Scientist: The target is a restriction endonuclease from Sphingomonadales, with this sequence: MLVREAIENFFASPPSDAGQIANERALQLELACHFRSLGWPVRFEVGLLAPRLSGSTLKPKLNLDLLVEVEGKRVGIELKVPLNGQHPETIYSFCADIEFLESIKRSNQVDLGFCLMATSDRVFWTDSGRGSAIHNQFRAIDGLLSGIIPKPTGLRDSCVALAGSYAAAHVWKPISGNNLFQDGRFLLLEVD

The starting minibinder is: HLDDKTPDELIEALDEAVREAAERGDGETLRRAARAVNDNDANKSDFDDLSPDQRRAILDVFDQ

In silico complex, binder last:
Amino acid sequence: MLVREAIENFFASPPSDAGQIANERALQLELACHFRSLGWPVRFEVGLLAPRLSGSTLKPKLNLDLLVEVEGKRVGIELKVPLNGQHPETIYSFCADIEFLESIKRSNQVDLGFCLMATSDRVFWTDSGRGSAIHNQFRAIDGLLSGIIPKPTGLRDSCVALAGSYAAAHVWKPISGNNLFQDGRFLLLEVD
Amino acid sequence: HLDDKTPDELIEALDEAVREAAERGDGETLRRAARAVNDNDANKSDFDDLSPDQRRAILDVFDQ
Repeated sequence: MLVREAIENFFASPPSDAGQIANERALQLELACHFRSLGWPVRFEVGLLAPRLSGSTLKPKLNLDLLVEVEGKRVGIELKVPLNGQHPETIYSFCADIEFLESIKRSNQVDLGFCLMATSDRVFWTDSGRGSAIHNQFRAIDGLLSGIIPKPTGLRDSCVALAGSYAAAHVWKPISGNNLFQDGRFLLLEVD
Repeated sequence: HLDDKTPDELIEALDEAVREAAERGDGETLRRAARAVNDNDANKSDFDDLSPDQRRAILDVFDQ
């Protein structure tokens, strides 16, 4: 997969003169630079309509972080760079990104979809054996992101409805060096 | 012309400038933009959360 390899290569050899990533938009732009250096057109914050799955509270219109065009394929990418330690809400938001990409792929608005999380926060890949349901789905070795996922805090009626099933716990890969992230890892899931 | 823009207009200018740099294949300008966004300590992923001063600092990368 050309886009998967490009993202993996970026994290294996990050720009040596880049500073620590302080926000998601900065990583989005760094990745866009990388894709442009490969000759691939990129678009940012593309507004798309997302048909809802039964049982989901997904909004009908969402912005896609990155759209990359590779060999006639439209590749959608959603990013998360968690910096504030709100782990269950961040995992839920990542699942919402998966649902969004499933929906726009199903409606033929993209050909491939990827959800990317990059962080220095080891809590996202460390299974303590004691966590909420969403923690266990995301980071337990046999955990699976699937089905109806309720919002873990706040509004009780909110949920994400995944059509696919995703094993995230053992997918994390190290980010090379410490210039972008201190002891960082990234998680890259292809959406069904 | 940046002095004349509302916060909403600054957001639109940032989005347009980033899109234009990407379209023309100007990787150096995109890289400088990435660094300016990072250096201005924005805690959110989208431009809506940036202050007007932060937006102006980033737009200066695009000569606006």

Colleague: All the structures and effects on binding described here are computed predictions, not laboratory measurements.

Scientist: The first step makes two replacements in the binder, Ala34Leu and Ala42Met. How is the thermodynamic favourability of binding affected?

Colleague: It is predicted to go down. Ala34, in helix 2, rests against the target's Leu29 and Glu30, while Ala42, in a loop, hydrogen-bonds through its backbone to target Asn23. The variant cannot be placed reliably on the target. Larger side chains may crowd these spots, but either replacement could be responsible.

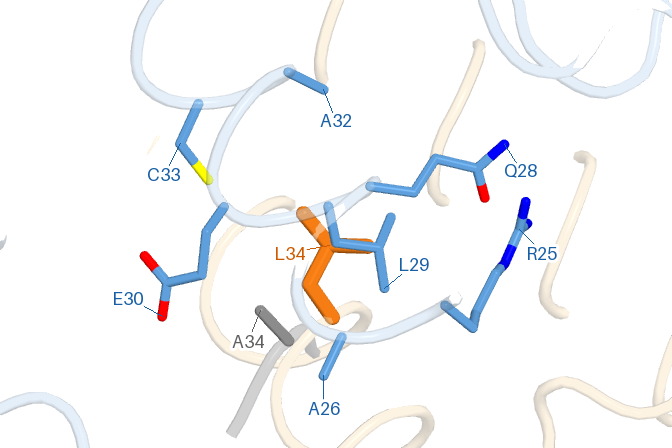
Ala34Leu is overlaid on the parent's pose, with the old side chain gray, the new one orange and target residues, including Leu29 and Glu30, blue. Only one of the repeated predictions is pictured each time, with dashes for its possible hydrogen bonds; the discussion ignores those that don't recur across predictions.

Scientist: For Asn40Gln, in which direction does binding move, if any?

Colleague: Downward: predicted binding deteriorates. Asn40, in helix 2, has no consistent contact with the target, yet with glutamine the binder's placement becomes uncertain. The contacts don't explain why.

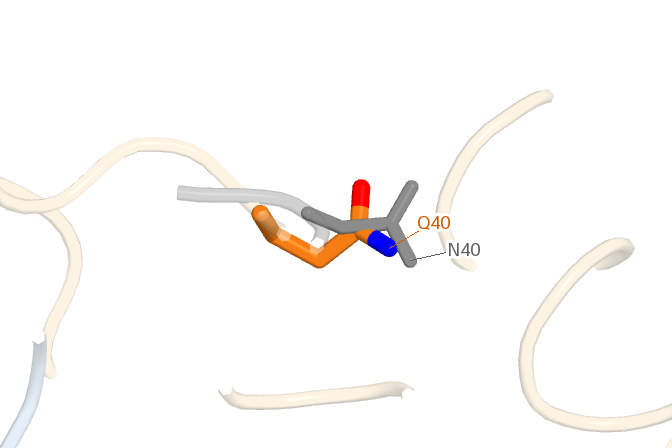
Asn40Gln is shown with no target residue close enough to draw.

Scientist: What do Glu23Pro and Arg31Gln together do to binding?

Colleague: They are predicted to weaken it greatly. Binder Glu23 only grazes target Arg36, while Arg31 forms a salt bridge with target Asp17. No dependable complex emerges afterward. Glutamine lacks the charge for that bridge, and proline may distort helix 1, but their effects can't be separated.

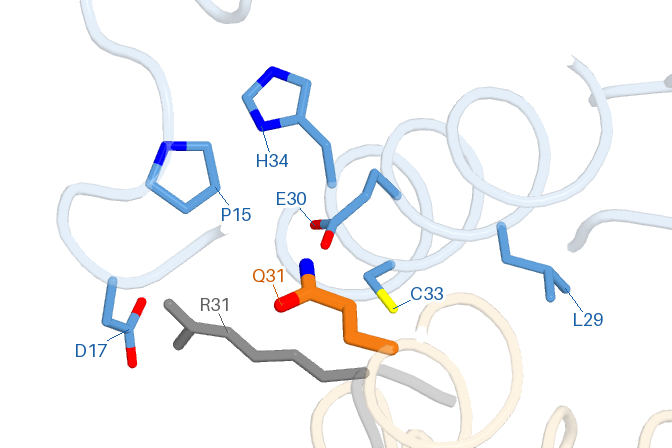
Arg31Gln is overlaid on the parent's pose near target Pro15, Asp17, Glu30 and Cys33.

Scientist: Does Ser45Arg help, hurt, or make no difference?

Colleague: It hurts, by the prediction. This loop serine has no lasting partner on the target, and the arginine variant has no clear bound position, so the cause is unresolved. The starting design remains the parent sequence.

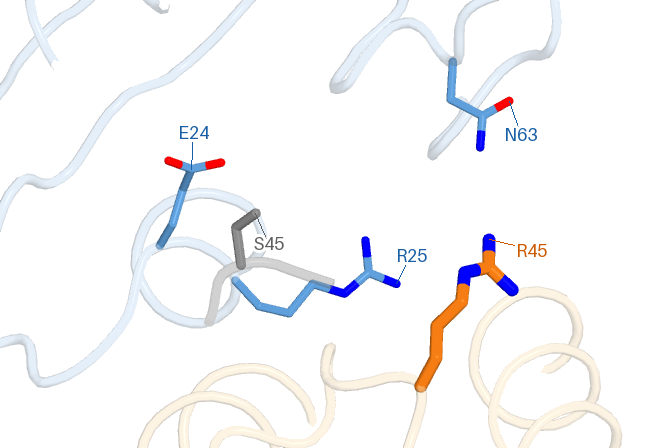
Ser45Arg is overlaid on the parent's pose near target Glu24, Arg25 and Asn63.

Scientist: How would binding shift if the binder took on Asp15Asn and Ala22Leu?

Colleague: It would be expected to strengthen greatly. Both sit in helix 1. Position 15 gives up a salt bridge with target Arg25 and lies against target Glu45 instead. Leu22 keeps alanine's backbone hydrogen bond to target Arg36 and its contact with target Phe44, and also reaches the target's Ala32 and Val42.

Binder Arg19 gains hydrogen bonds to the backbone of target Phe44 and Glu45, and the backbone of binder Glu23 gains one to target Arg36. Binder Arg35 loses its packing against target Asp17 and Ala18 and its bridge to Glu30. Leucine plausibly fills a hydrophobic patch that alanine leaves open, though neither replacement is tested alone. Both enter the parent sequence.

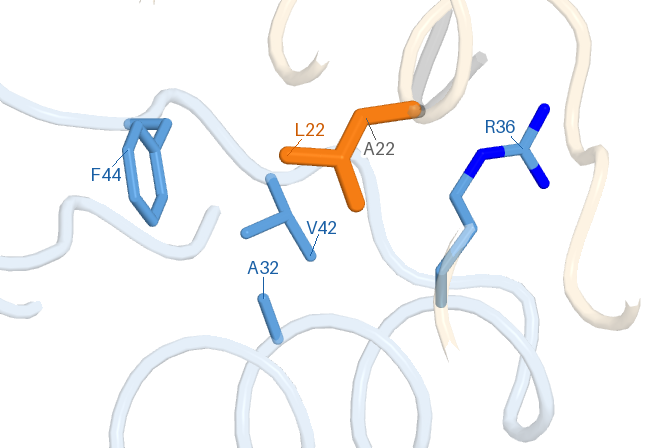
Ala22Leu is shown with target Ala32, Arg36, Val42 and Phe44.

Scientist: Is the variant with Leu22Lys and Gly25Leu a weaker or stronger partner?

Colleague: Much weaker, it appears from the prediction, with no trustworthy docked arrangement. Lysine would bring a charge into the nonpolar patch that Leu22 covers. Binder Gly25 only brushes target Arg36, but its loop may need glycine's flexibility. Either could account for the loss.

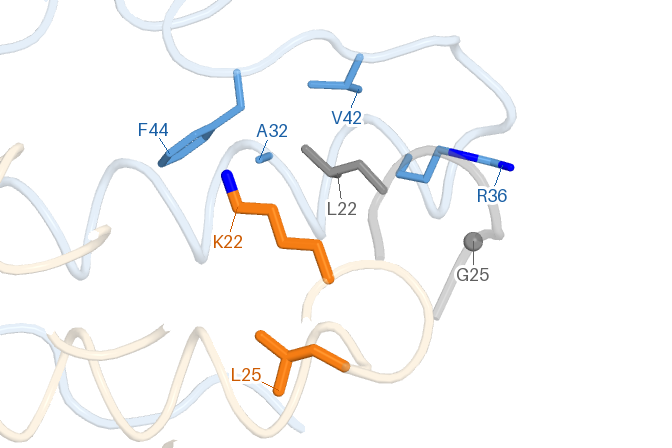
Leu22Lys and Gly25Leu are overlaid on the parent's pose near target Ala32, Arg36, Val42 and Phe44.

Scientist: How do Val37Glu and Lys44Arg affect the favourability of binding?

Colleague: Its computed favourability drops sharply. Val37, in helix 2, lies against target Arg25 and makes a backbone hydrogen bond to target Asn23. Lys44, in the loop, just reaches target Glu24. The variant finds no convincing fit. Glutamate may be costly to bury where valine sat, even near an arginine, but this step doesn't isolate it.

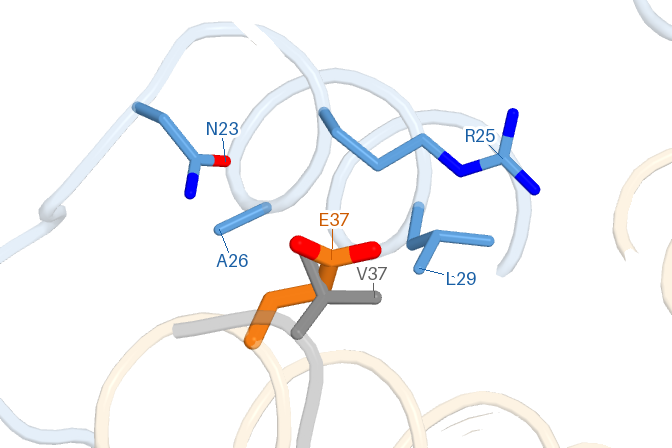
Val37Glu is shown with target Asn23, Arg25, Ala26 and Leu29.

Scientist: Which way does binding go with Leu30Met?

Colleague: Downward, as modelled. Leu30, in helix 2, touches target Cys33, and methionine touches target Leu29 as well. The added contact doesn't explain a decline, though holding the more flexible methionine in place may carry a cost. Leucine stays.

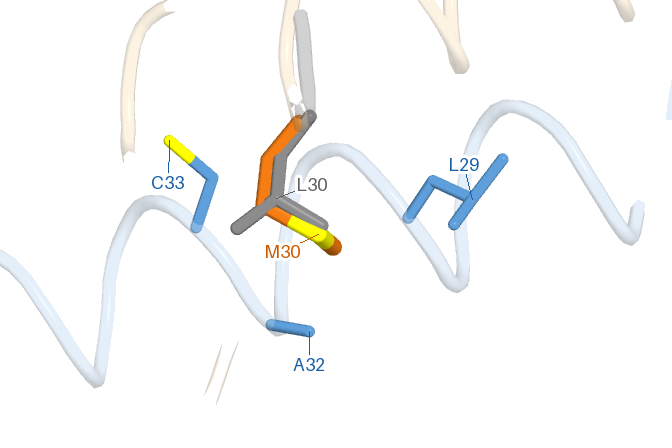
Leu30Met is shown with target Leu29, Ala32 and Cys33.

Scientist: What does Ala34Arg do to binding?

Colleague: It weakens predicted binding. Where alanine nestles against target Leu29 and Glu30, arginine forms salt bridges with the target's Asp17 and Glu30 and touches its Leu29 and Cys33. Binder Arg19 also picks up target Phe44. However, binder Arg31 loses its bridge to Asp17 and its contact with Cys33, and binder Glu23 loses its bond to target Arg36. The new arginine seems to compete with Arg31 for partners. Together with the earlier leucine variant, this suggests position 34 suits a small residue.

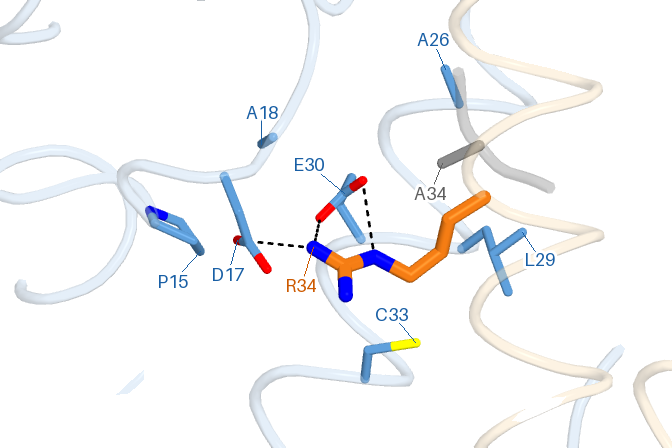
Ala34Arg is shown with target residues including Asp17, Leu29, Glu30 and Cys33.

Scientist: How would you rate Lys44Glu: helpful, harmful or neutral?

Colleague: Very harmful, in the prediction. Lysine makes only glancing contact with target Glu24, yet with glutamate the complex is no longer well defined. Repulsion from Glu24 and nearby acidic target residues is a reasonable guess, since charges interact without close packing.

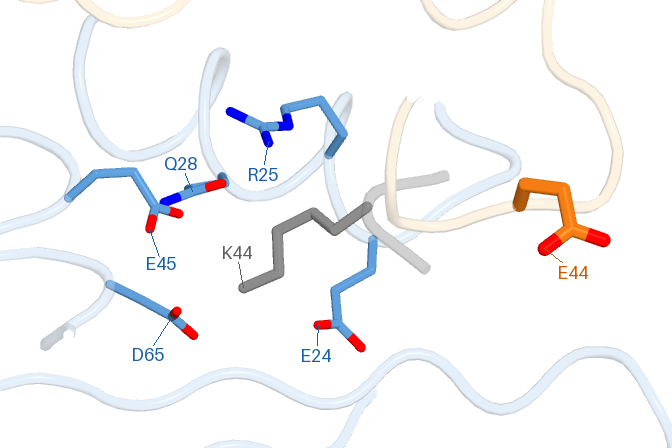
Lys44Glu is overlaid on the parent's pose near target Glu24, Arg25, Glu45 and Asp65.

Scientist: How would binding shift with Leu14Phe?

Colleague: It is predicted to strengthen greatly. Leu14, in helix 1, makes no sustained contact, whereas phenylalanine reaches the target's Arg25, Leu29 and Phe44. Binder Asn15 now meets Phe44 too. The larger ring probably spans a gap and extends the hydrophobic interface. This replacement comes alone, so it earns the credit, and it joins the parent sequence.

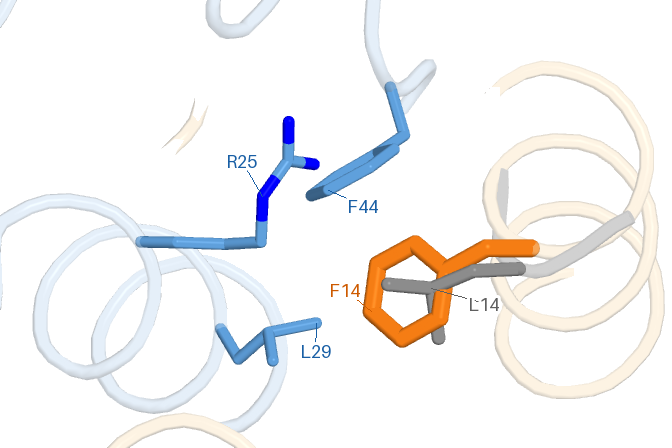
Leu14Phe is shown with target Arg25, Leu29 and Phe44.

Scientist: Is the Val18Met variant a weaker or stronger partner?

Colleague: Far weaker, the prediction suggests. Either residue at this helix 1 position contacts target Leu29 and Phe44. With methionine, though, binder Phe14 loses touch with target Phe44, while Leu22 loses its packing against target Arg36 and Glu23 its hydrogen bond to that residue. The longer side chain may wedge the helix away, so valine is kept.

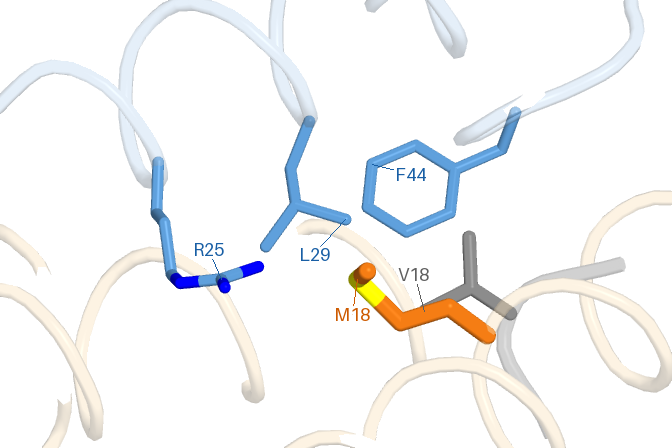
Val18Met is shown with target Arg25, Leu29 and Phe44.

Scientist: How is the favourability of binding affected by Ile58Val?

Colleague: It is essentially unaffected, as computed. Neither residue, in helix 3, holds a contact with the target. Binder Asn38 loses a hydrogen bond to the backbone of target Asn23 with little apparent consequence. The parent sequence keeps isoleucine.

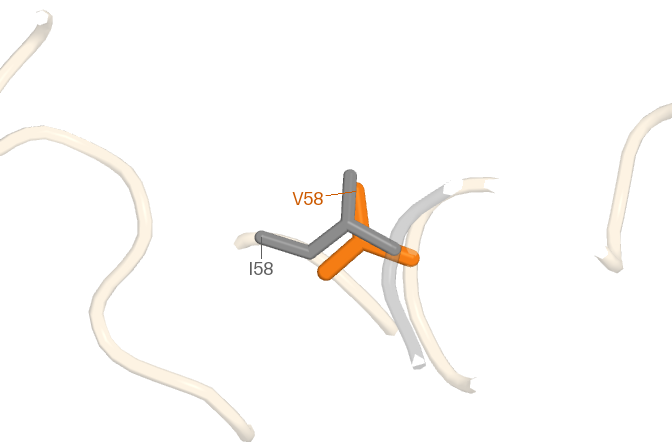
Ile58Val is shown with no target residue near enough to draw.

Scientist: For Ala13Leu with Gly27Thr, what is the direction of any change?

Colleague: Upward: predicted binding improves. Position 13, in helix 1, has no regular target contact before or after. Gly27, in helix 2, skims target Cys33, whereas threonine settles against the target's Cys33, Arg36 and Ser37. Binder Asp46 gains a salt bridge with target Arg25, Val37 trades packing against target Ala26 for Asn23, and binder Phe14 loses target Phe44. Threonine's methyl and hydroxyl may suit its partly polar surroundings, but leucine could contribute indirectly. Both are carried forward.

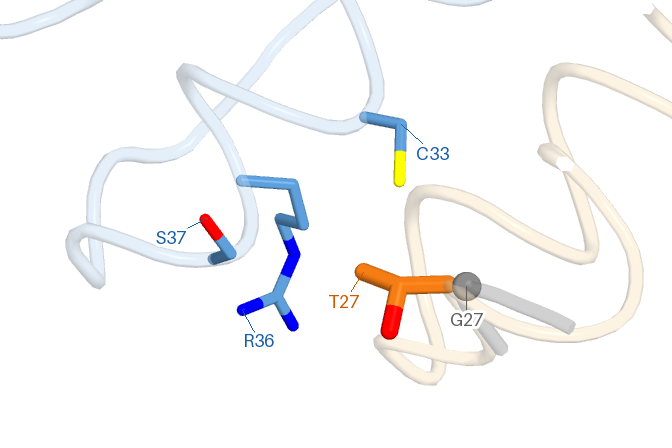
Gly27Thr is shown with target Cys33, Arg36 and Ser37.

Scientist: What does Ala42Gly do to binding?

Colleague: It is expected to weaken it. Both residues make only faint contact with target Ala22 and Asn23. Elsewhere, binder Asp46 loses its bridge to target Arg25 and Val37 its packing against target Asn23, although Val37 gains target Leu29 and Phe14 regains target Phe44. Glycine may loosen the loop that positions Asp46.

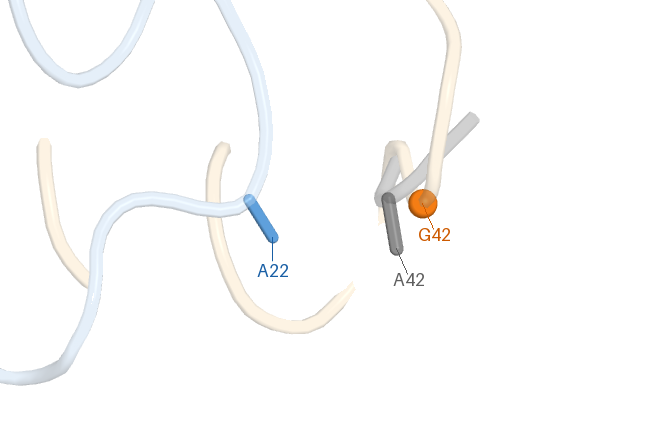
Ala42Gly is shown with target Ala22.

Scientist: Do Leu22Ala and Asn38Asp together help, hurt, or leave things level?

Colleague: They hurt predicted binding badly, leaving no reliable placement. Alanine would give up leucine's reach to target Ala32 and Val42. Asn38, in helix 2, hydrogen-bonds to the backbone of the target's Gln20, Ala22 and Asn23 and lies against its Ile21, Ala22 and Ala26. Aspartate adds a charge and lacks asparagine's side-chain hydrogen-bond donor, which may undo that network. The blame can't be divided between the two.

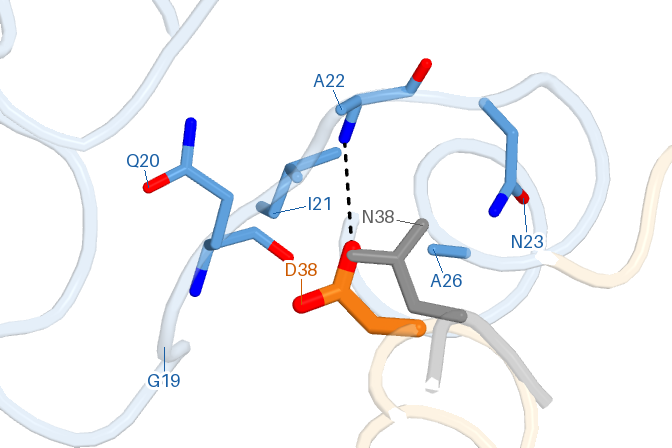
Asn38Asp is shown with target residues including Gln20, Ile21, Ala22 and Asn23.

Scientist: Which design comes out best overall?

Colleague: The one carrying Ala13Leu, Leu14Phe, Asp15Asn, Ala22Leu and Gly27Thr. It is predicted to bind far better than the start, with a confidently modelled interface. Its sequence is: HLDDKTPDELIELFNEAVREALERGDTETLRRAARAVNDNDANKSDFDDLSPDQRRAILDVFDQ

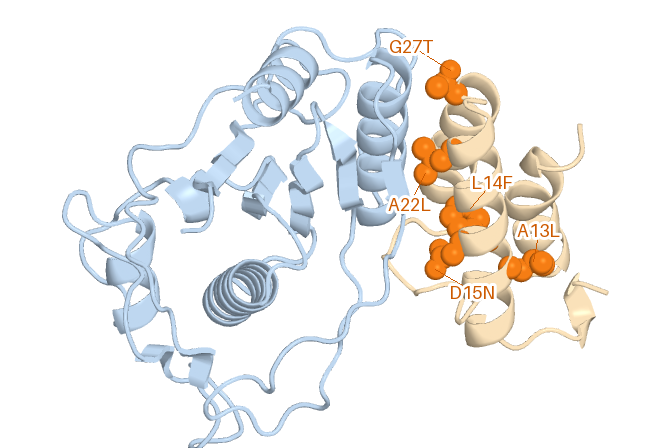
The whole final complex is shown with the target pale blue, the binder pale orange and side chains that differ from the start as orange spheres.

Scientist: So what does this target want from a binder?

Colleague: The predictions favor a closely fitted hydrophobic face on helix 1, covering the target's Leu29, Ala32, Val42 and Phe44. That means an aromatic ring at binder position 14, a compact valine at 18, and leucine at 22, whose gain comes paired with Asn15. Binder Arg19 adds hydrogen bonds to the target's backbone.

On helix 2, they favor threonine at 27, seen together with Leu13, along with leucine at 30, a small alanine at 34 and valine at 37. Binder Arg31 and Arg35 pair with target Asp17, and the amide of binder Asn38 bonds to the backbone of a target loop. In the binder's own loop, they favor alanine over glycine at 42, and complementary charges: in the final design Lys44 bridges to target Glu24, and Asp46 to target Arg25.

They disfavor methionine at 18 or 30, arginine at 34 and a negative charge at 44, as well as Gln40 and Arg45 for unclear reasons. Charges at 22, 37 or 38 and proline at 23 are suspect, though each appears only alongside another replacement. Added bulk seems to pay where it reaches uncovered surface without displacing its neighbours.